# A nanobody against prefoldin subunit beta

A glutamate stands out on the helical surface of this target, a prefoldin subunit beta from the DPANN group. It sits one turn from a lysine, with a strip of aliphatic side chains close by, so a binder meets both charges and a hydrophobic patch within a short span.

Target sequence: MENISPEVVQEMQVLEQNLQNILMQKQAFSLELNEVINAMNEASKSEGDIYKIVGQVMLKSNKDSIVKELEEKKKIAEIRIVSMEKQEALLESKAKELREEGRKQLLDKKE

Starting nanobody: QVQLQESGGGLVQPGGSLRLSCAASGTFGNLLAAGWYRQAPGKERELVASILGDNPPEYAESVEGRFTISRDNVKNTLYLQMNSLKPEDTAMYYCRDRFTSSWGQGTQVTVSS

The two are predicted to dock like this:
Amino acid sequence: MENISPEVVQEMQVLEQNLQNILMQKQAFSLELNEVINAMNEASKSEGDIYKIVGQVMLKSNKDSIVKELEEKKKIAEIRIVSMEKQEALLESKAKELREEGRKQLLDKKE
Amino acid sequence: QVQLQESGGGLVQPGGSLRLSCAASGTFGNLLAAGWYRQAPGKERELVASILGDNPPEYAESVEGRFTISRDNVKNTLYLQMNSLKPEDTAMYYCRDRFTSSWGQGTQVTVSS
């Protein structure tokens, strides 16, 4: 009796929630990546002792070790962004299919 | 939220050059993951060039060697240098922030004799 089936509407709502979750994660990794890049820049400028925070403790470290650790964090964040973009594209493609299915249901009902 | 403003489009003769700019503002407007897309009338929006951090940029095959994407981290601005322009490059060009999935309003590039 309704124009679009409840199953299509419900699936679209779940997809929209998943897309919002991906956006939130991408924004979190944007902040992380920016912080890592800034830290790498500041470490490269350092003329004195370098320290790192482990939990609630500040420990003395060295430039080479810190830069290596930051490079690894940068690579991980970049890989995660690409992975999330792939998931986003799949969900957007599914959403396009569901919108087309809903449109077909409306056209079929008019016949 | 991020706001993106493109500029630098216009009319140019075949073989000419243009430089597009995209200024970002807002909490997440660092453009560390960003790109340029274009849409010709009647066609779907297509990727032209993209960046992610300091990795080598990625380009569409149709523009490789002619276009150069770059980022100014002080100004939070993304650029697209377009050289050796062809009539098929005519399109509305959009900036996208990949972190926020945000789009600018676009800037028109028209390559015509």

Numbering runs sequentially along each chain, without an antibody scheme. All structures and binding effects here are computed, and only experiments could confirm them. Each round mutates the working design, the best nanobody so far.

## Round 1: Leu32Val/Thr100Pro

The binder's Leu32, in CDR1, rests against target Asn34 and Ile37, while Thr100 in CDR3 grazes target Leu23 and Gln27. The double mutant ranks far worse and cannot be placed reliably on the target. Valine's shorter reach or proline's constraint on the backbone could be responsible.

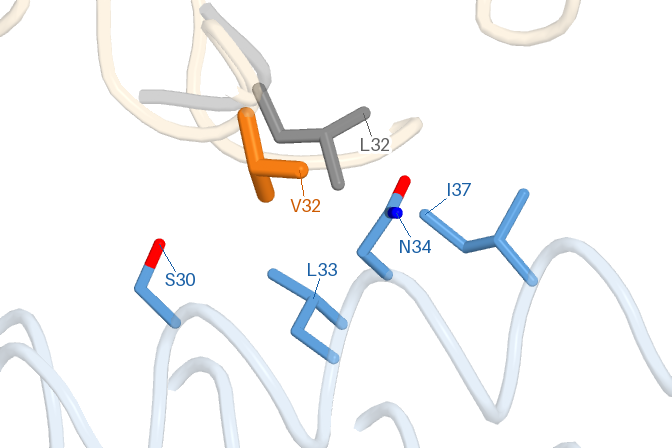
Leu32Val near Ser30, Leu33, Asn34 and Ile37, with the old side chain gray, the new one orange and target residues blue. The close-ups each come from a single predicted structure, whose polar contacts are dashed; the discussion ignores those that don't recur across predictions.

## Round 2: Phe28Met/Leu32Gly

Phe28 in CDR1 lies against target Gln27 and Leu31, and Leu32 against target Asn34 and Ile37. Changing both underperforms in silico, with no dependable binding mode. Glycine removes a packing side chain and loosens the loop, a plausible cost, though methionine may contribute.

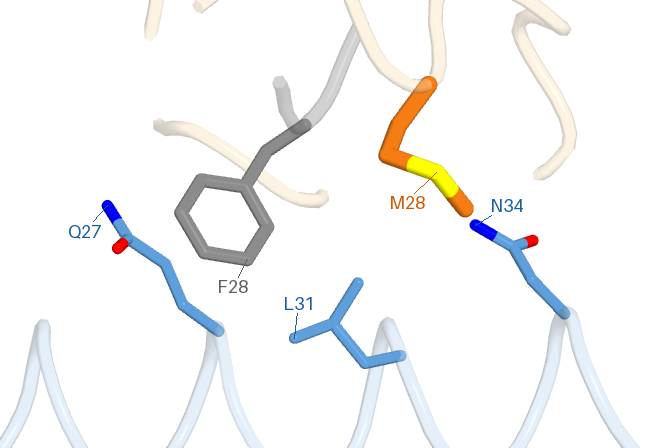
Phe28Met beside target Gln27, Leu31 and Asn34.

## Round 3: Gly53Ser

Gly53 in CDR2 only brushes target Glu78. Serine here outperforms it in silico and enters the working design. The new residue hydrogen-bonds to Glu78, probably because a small hydroxyl can reach the carboxylate without crowding its neighbors.

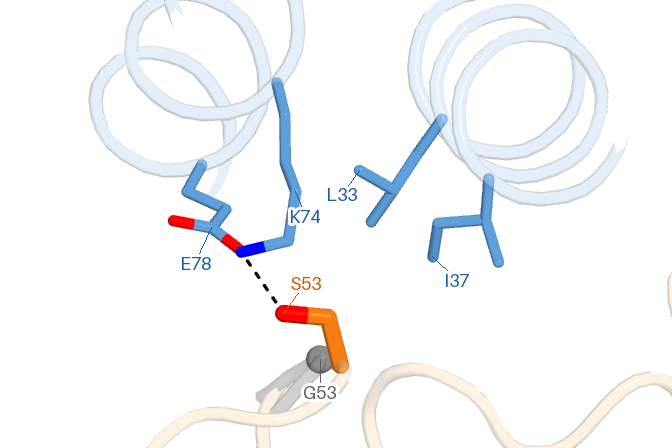
Gly53Ser with target Leu33, Ile37, Lys74 and Glu78.

## Round 4: Leu52Trp

Next door, Leu52 leans on target Glu78. Tryptophan is computed to be strongly unfavorable, and the model settles on no trustworthy complex. The indole may be too bulky for a spot where CDR2 already sits close to the helix.

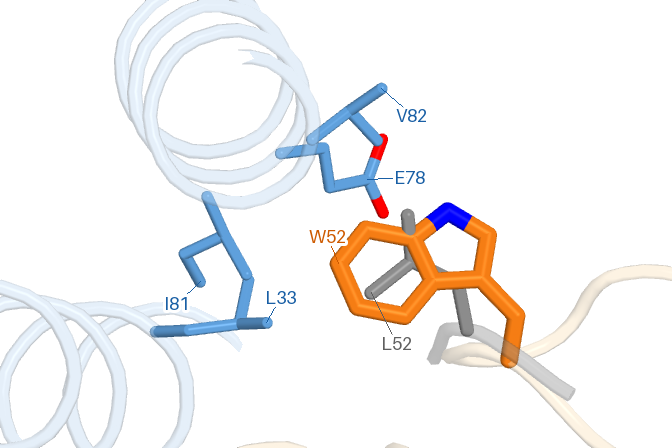
Leu52Trp among target Leu33, Glu78, Ile81 and Val82.

## Round 5: Leu32Ile

This mutation swaps the leucine touching target Asn34 and Ile37 for its isomer. The ranking is essentially unchanged, and the working design keeps leucine. Isoleucine holds the same contacts, suggesting that either shape fits. Binder Asn30 gains a hydrogen bond to target Asn34 and binder Phe99 reaches target Leu33, without evident benefit.

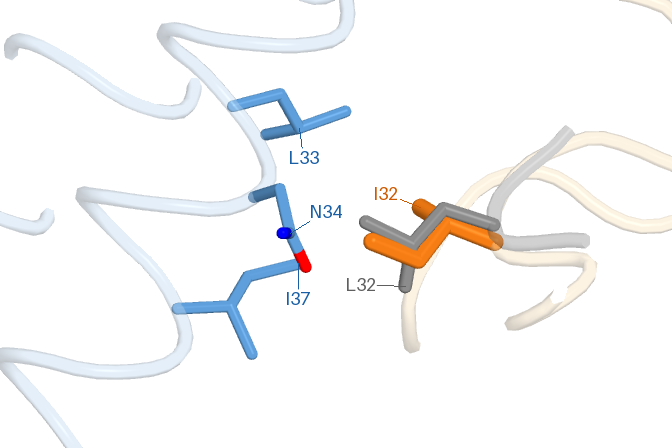
Leu32Ile against target Leu33, Asn34 and Ile37.

## Round 6: Asp54Met

Asp54 in CDR2 forms a salt bridge with target Lys74 but also sits near the like-charged Glu78. With methionine, the design ranks far worse and has no credible docked position. The salt bridge is apparently worth more than relief from the neighboring acid.

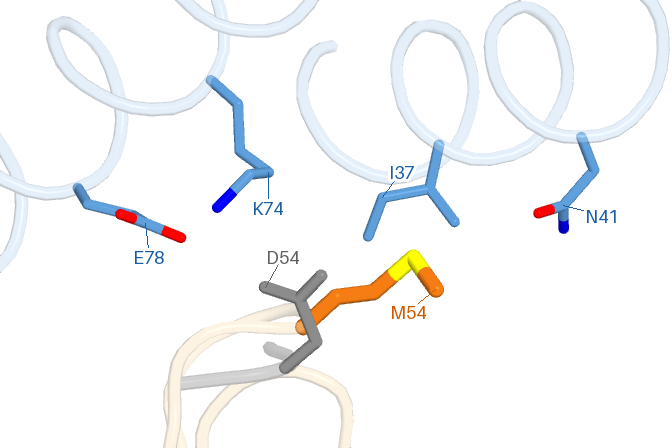
Asp54Met near target Ile37, Asn41, Lys74 and Glu78.

## Round 7: Asp54Asn/Ser101Arg

Asp54 pairs with target Lys74, and Ser101 in CDR3 hydrogen-bonds to target Lys26 and Glu88. Together these mutations are computed to be unfavorable. Asn54 hydrogen-bonds to Lys74, as binder Asn55 now does, but the charge pairing is gone. Arg101 makes a salt bridge to Glu88 while abandoning Lys26, and binder Leu32 leaves target Ile37. Either exchange could account for the decline.

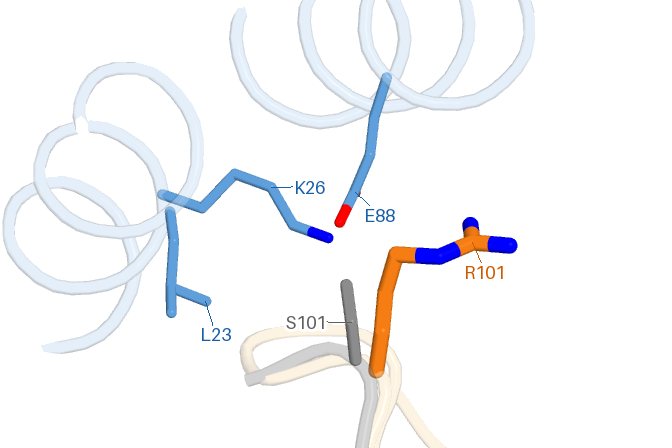
Ser101Arg with target Leu23, Lys26 and Glu88.

## Round 8: Asp54Gly/Arg96Lys

The aspartate facing target Lys74 changes along with Arg96, a CDR3 residue that in the working design barely reaches target Glu88. The variant underperforms badly in silico, and its placement is uncertain. Losing the Lys74 salt bridge would fit round 6, but the lysine's effect cannot be separated.

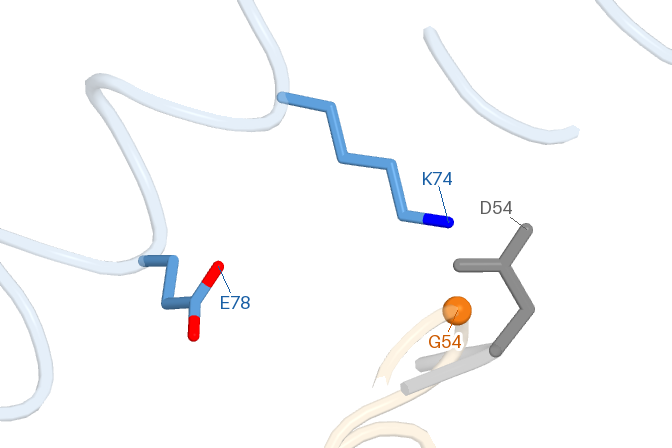
Asp54Gly beside target Lys74 and Glu78.

## Round 9: Phe28His/Ser101Asp

Phe28 covers target Gln27 and Leu31, while Ser101 links target Lys26 and Glu88. This combination ranks far worse. His28 retains only Leu31, and Asp101 gives up serine's hydrogen bonds and sits near target Glu88 and Glu92, making repulsion a likely contributor. Binder Arg98 also loses its packing against target Glu85. New contacts from binder Ser53 to target Lys74 and binder Phe99 to target Leu33 do not compensate.

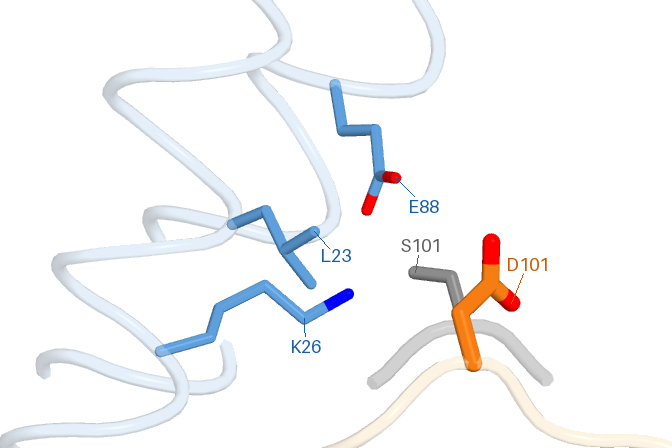
Ser101Asp with target Leu23, Lys26 and Glu88.

## Round 10: Gly29Phe/Ser53Gly

Gly29 in CDR1 has no lasting contact with the target, whereas Ser53 hydrogen-bonds to target Glu78. The pair is computed to be strongly unfavorable, leaving no reliable complex. Reverting Ser53 presumably forfeits the earlier gain, but the starting nanobody docks with glycine there, so Phe29 may also disturb its loop.

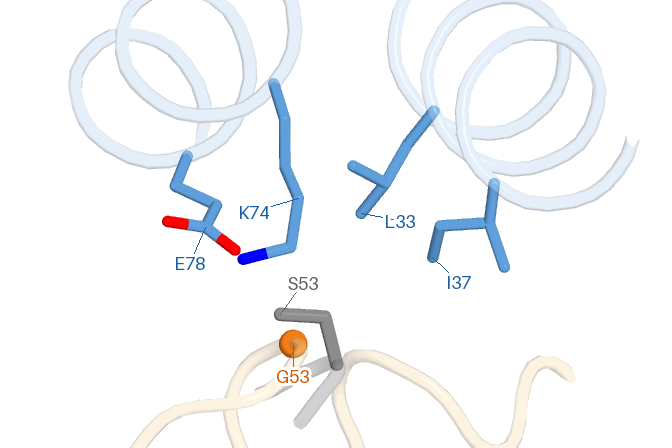
Ser53Gly, with the variant laid onto the earlier design's pose, near target Leu33, Ile37, Lys74 and Glu78.

## Round 11: Phe28Lys/Phe99Ile

Two aromatics change: Phe28, against target Gln27 and Leu31, and Phe99 in CDR3, against target Ser30 and Ile81. The result ranks far better, and both mutations join the working design.

Lys28 makes no steady contact, while Ile99 keeps Ser30 and Ile81 and adds target Lys26 and Gln27. In CDR1, Asn30 gains a hydrogen bond to target Asn34, and Leu32 trades target Ile37 for Ser30. A compact branched side chain may nestle between the helices better than a ring, although this round cannot apportion the credit.

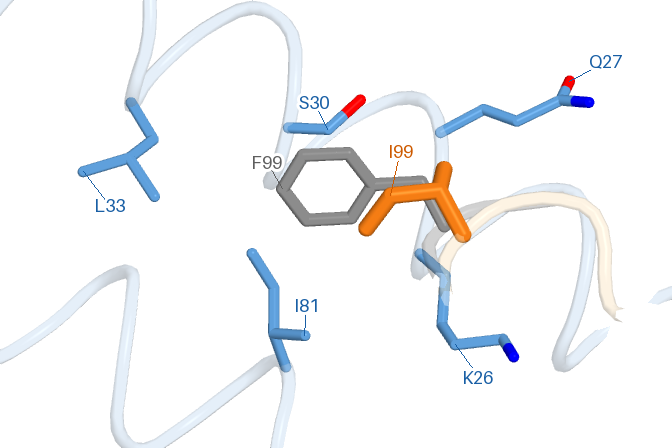
Phe99Ile among target Lys26, Gln27, Ser30, Leu33 and Ile81.

## Round 12: Ile99Asp

Ile99 fits among target Lys26, Gln27, Ser30 and Ile81. Aspartate underperforms it by a wide margin in silico. It touches and hydrogen-bonds to Ser30 but loses the other partners, and the CDR1 contacts of Asn30 and Leu32 revert. With position 28 unchanged, this shows that position 99 matters in itself, probably through nonpolar packing that a carboxylate cannot supply.

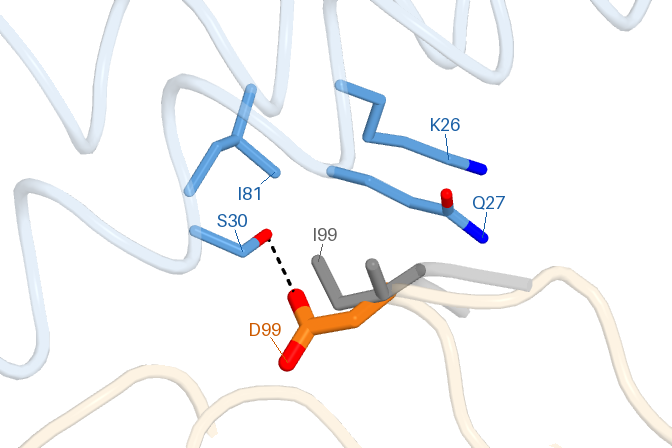
Ile99Asp with target Lys26, Gln27, Ser30 and Ile81.

## Round 13: Asp54Asn/Ile99Phe

Here Asp54, the partner of target Lys74, changes together with Ile99, which spans target Lys26, Gln27, Ser30 and Ile81. The design ranks far worse. Asn54 offers Lys74 only a hydrogen bond, Phe99 touches just Ser30 and Ile81, and the CDR1 contacts again revert. Both substitutions plausibly contribute.

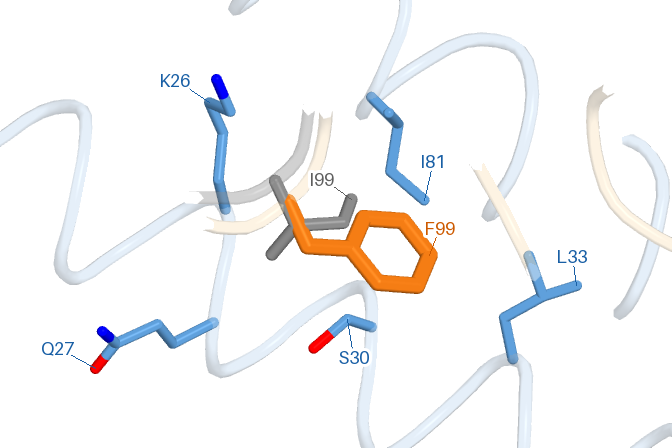
Ile99Phe among target Lys26, Gln27, Ser30, Leu33 and Ile81.

## Round 14: Ile99Leu/Thr100Ser

Ile99 lies between the target's Lys26–Ser30 turn and Ile81, and Thr100 skims target Leu23 and Gln27. These conservative mutations are computed to be unfavorable. Leu99 misses Lys26 and Gln27, Ser100 grazes only Leu23, and binder Leu32 returns from target Ser30 to Ile37. Branching close to the backbone may matter, since both new residues lack it.

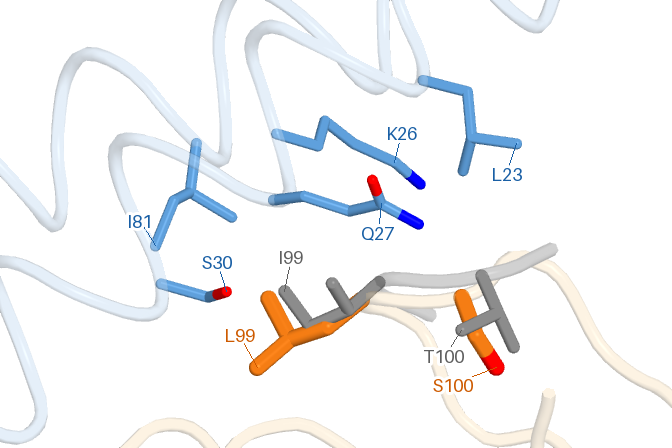
Ile99Leu/Thr100Ser with target Leu23, Lys26, Gln27, Ser30 and Ile81.

## Round 15: Arg96Glu

Arg96 makes only marginal contact with target Glu88. Reversing its charge ranks far worse. Glu96 has no steady partner, and binder Leu32 loses target Ser30. These small contact changes hardly explain the drop, though longer-range repulsion from the target's glutamates might.

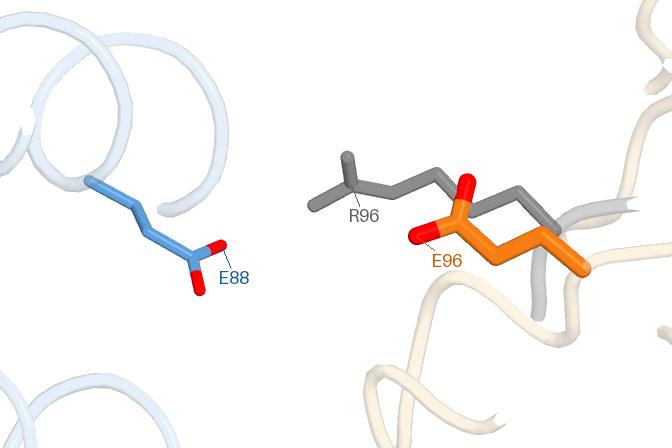
Arg96Glu and target Glu88.

## Round 16: Ile99Asp/Thr100Lys

Ile99 contacts target Lys26, Gln27, Ser30 and Ile81, with Thr100 lightly touching target Leu23 and Gln27. In silico, the variant greatly underperforms the working design. Asp99 again holds only Ser30, Lys100 stays as peripheral as threonine, and binder Leu32 shifts from target Ser30 to Ile37. Aspartate alone causes a large drop in round 12, and the adjacent lysine does not rescue it.

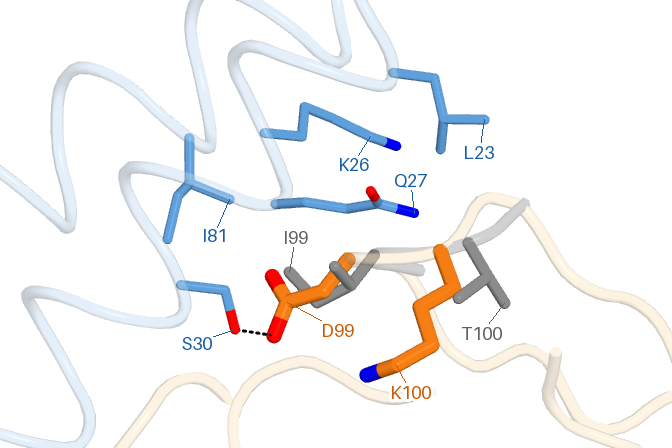
Ile99Asp/Thr100Lys with target Leu23, Lys26, Gln27, Ser30 and Ile81.

## The final design: Phe28Lys/Gly53Ser/Phe99Ile

The best design is the one from round 11. It ranks far better than the starting nanobody, and its interface is predicted with confidence.

Final sequence: QVQLQESGGGLVQPGGSLRLSCAASGTKGNLLAAGWYRQAPGKERELVASILSDNPPEYAESVEGRFTISRDNVKNTLYLQMNSLKPEDTAMYYCRDRITSSWGQGTQVTVSS

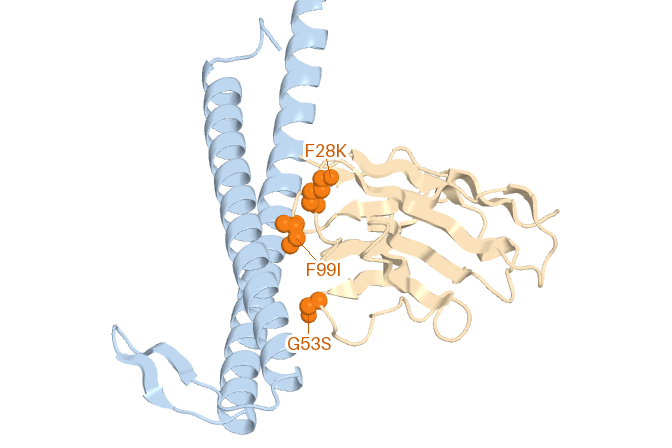
The final complex, with the target pale blue, the binder pale orange and side chains that differ from the start as orange spheres.

## What this target wants

Around target Glu78 and Lys74, the predictions favor a compact, mostly polar CDR2. Leu52 rests on Glu78, Ser53 and Asn55 hydrogen-bond to it, and Asp54 supplies a negative charge for Lys74. Tryptophan at 52 is disfavored, as is every variant that gives up Asp54.

In CDR3, they favor isoleucine at 99, reaching from target Lys26, Gln27 and Ser30 across to Ile81. Flanking it, Arg98 forms a salt bridge with target Glu85 and a backbone hydrogen bond to Lys26, and the small hydroxyl of Ser101 links Lys26 and Glu88. Acids are best avoided at 96 and 99, and probably at 101.

In CDR1, the predictions favor leucine or isoleucine at 32 against target Asn34, where binder Asn30 adds a hydrogen bond. The aromatic at 28 appears dispensable, at least alongside Ile99.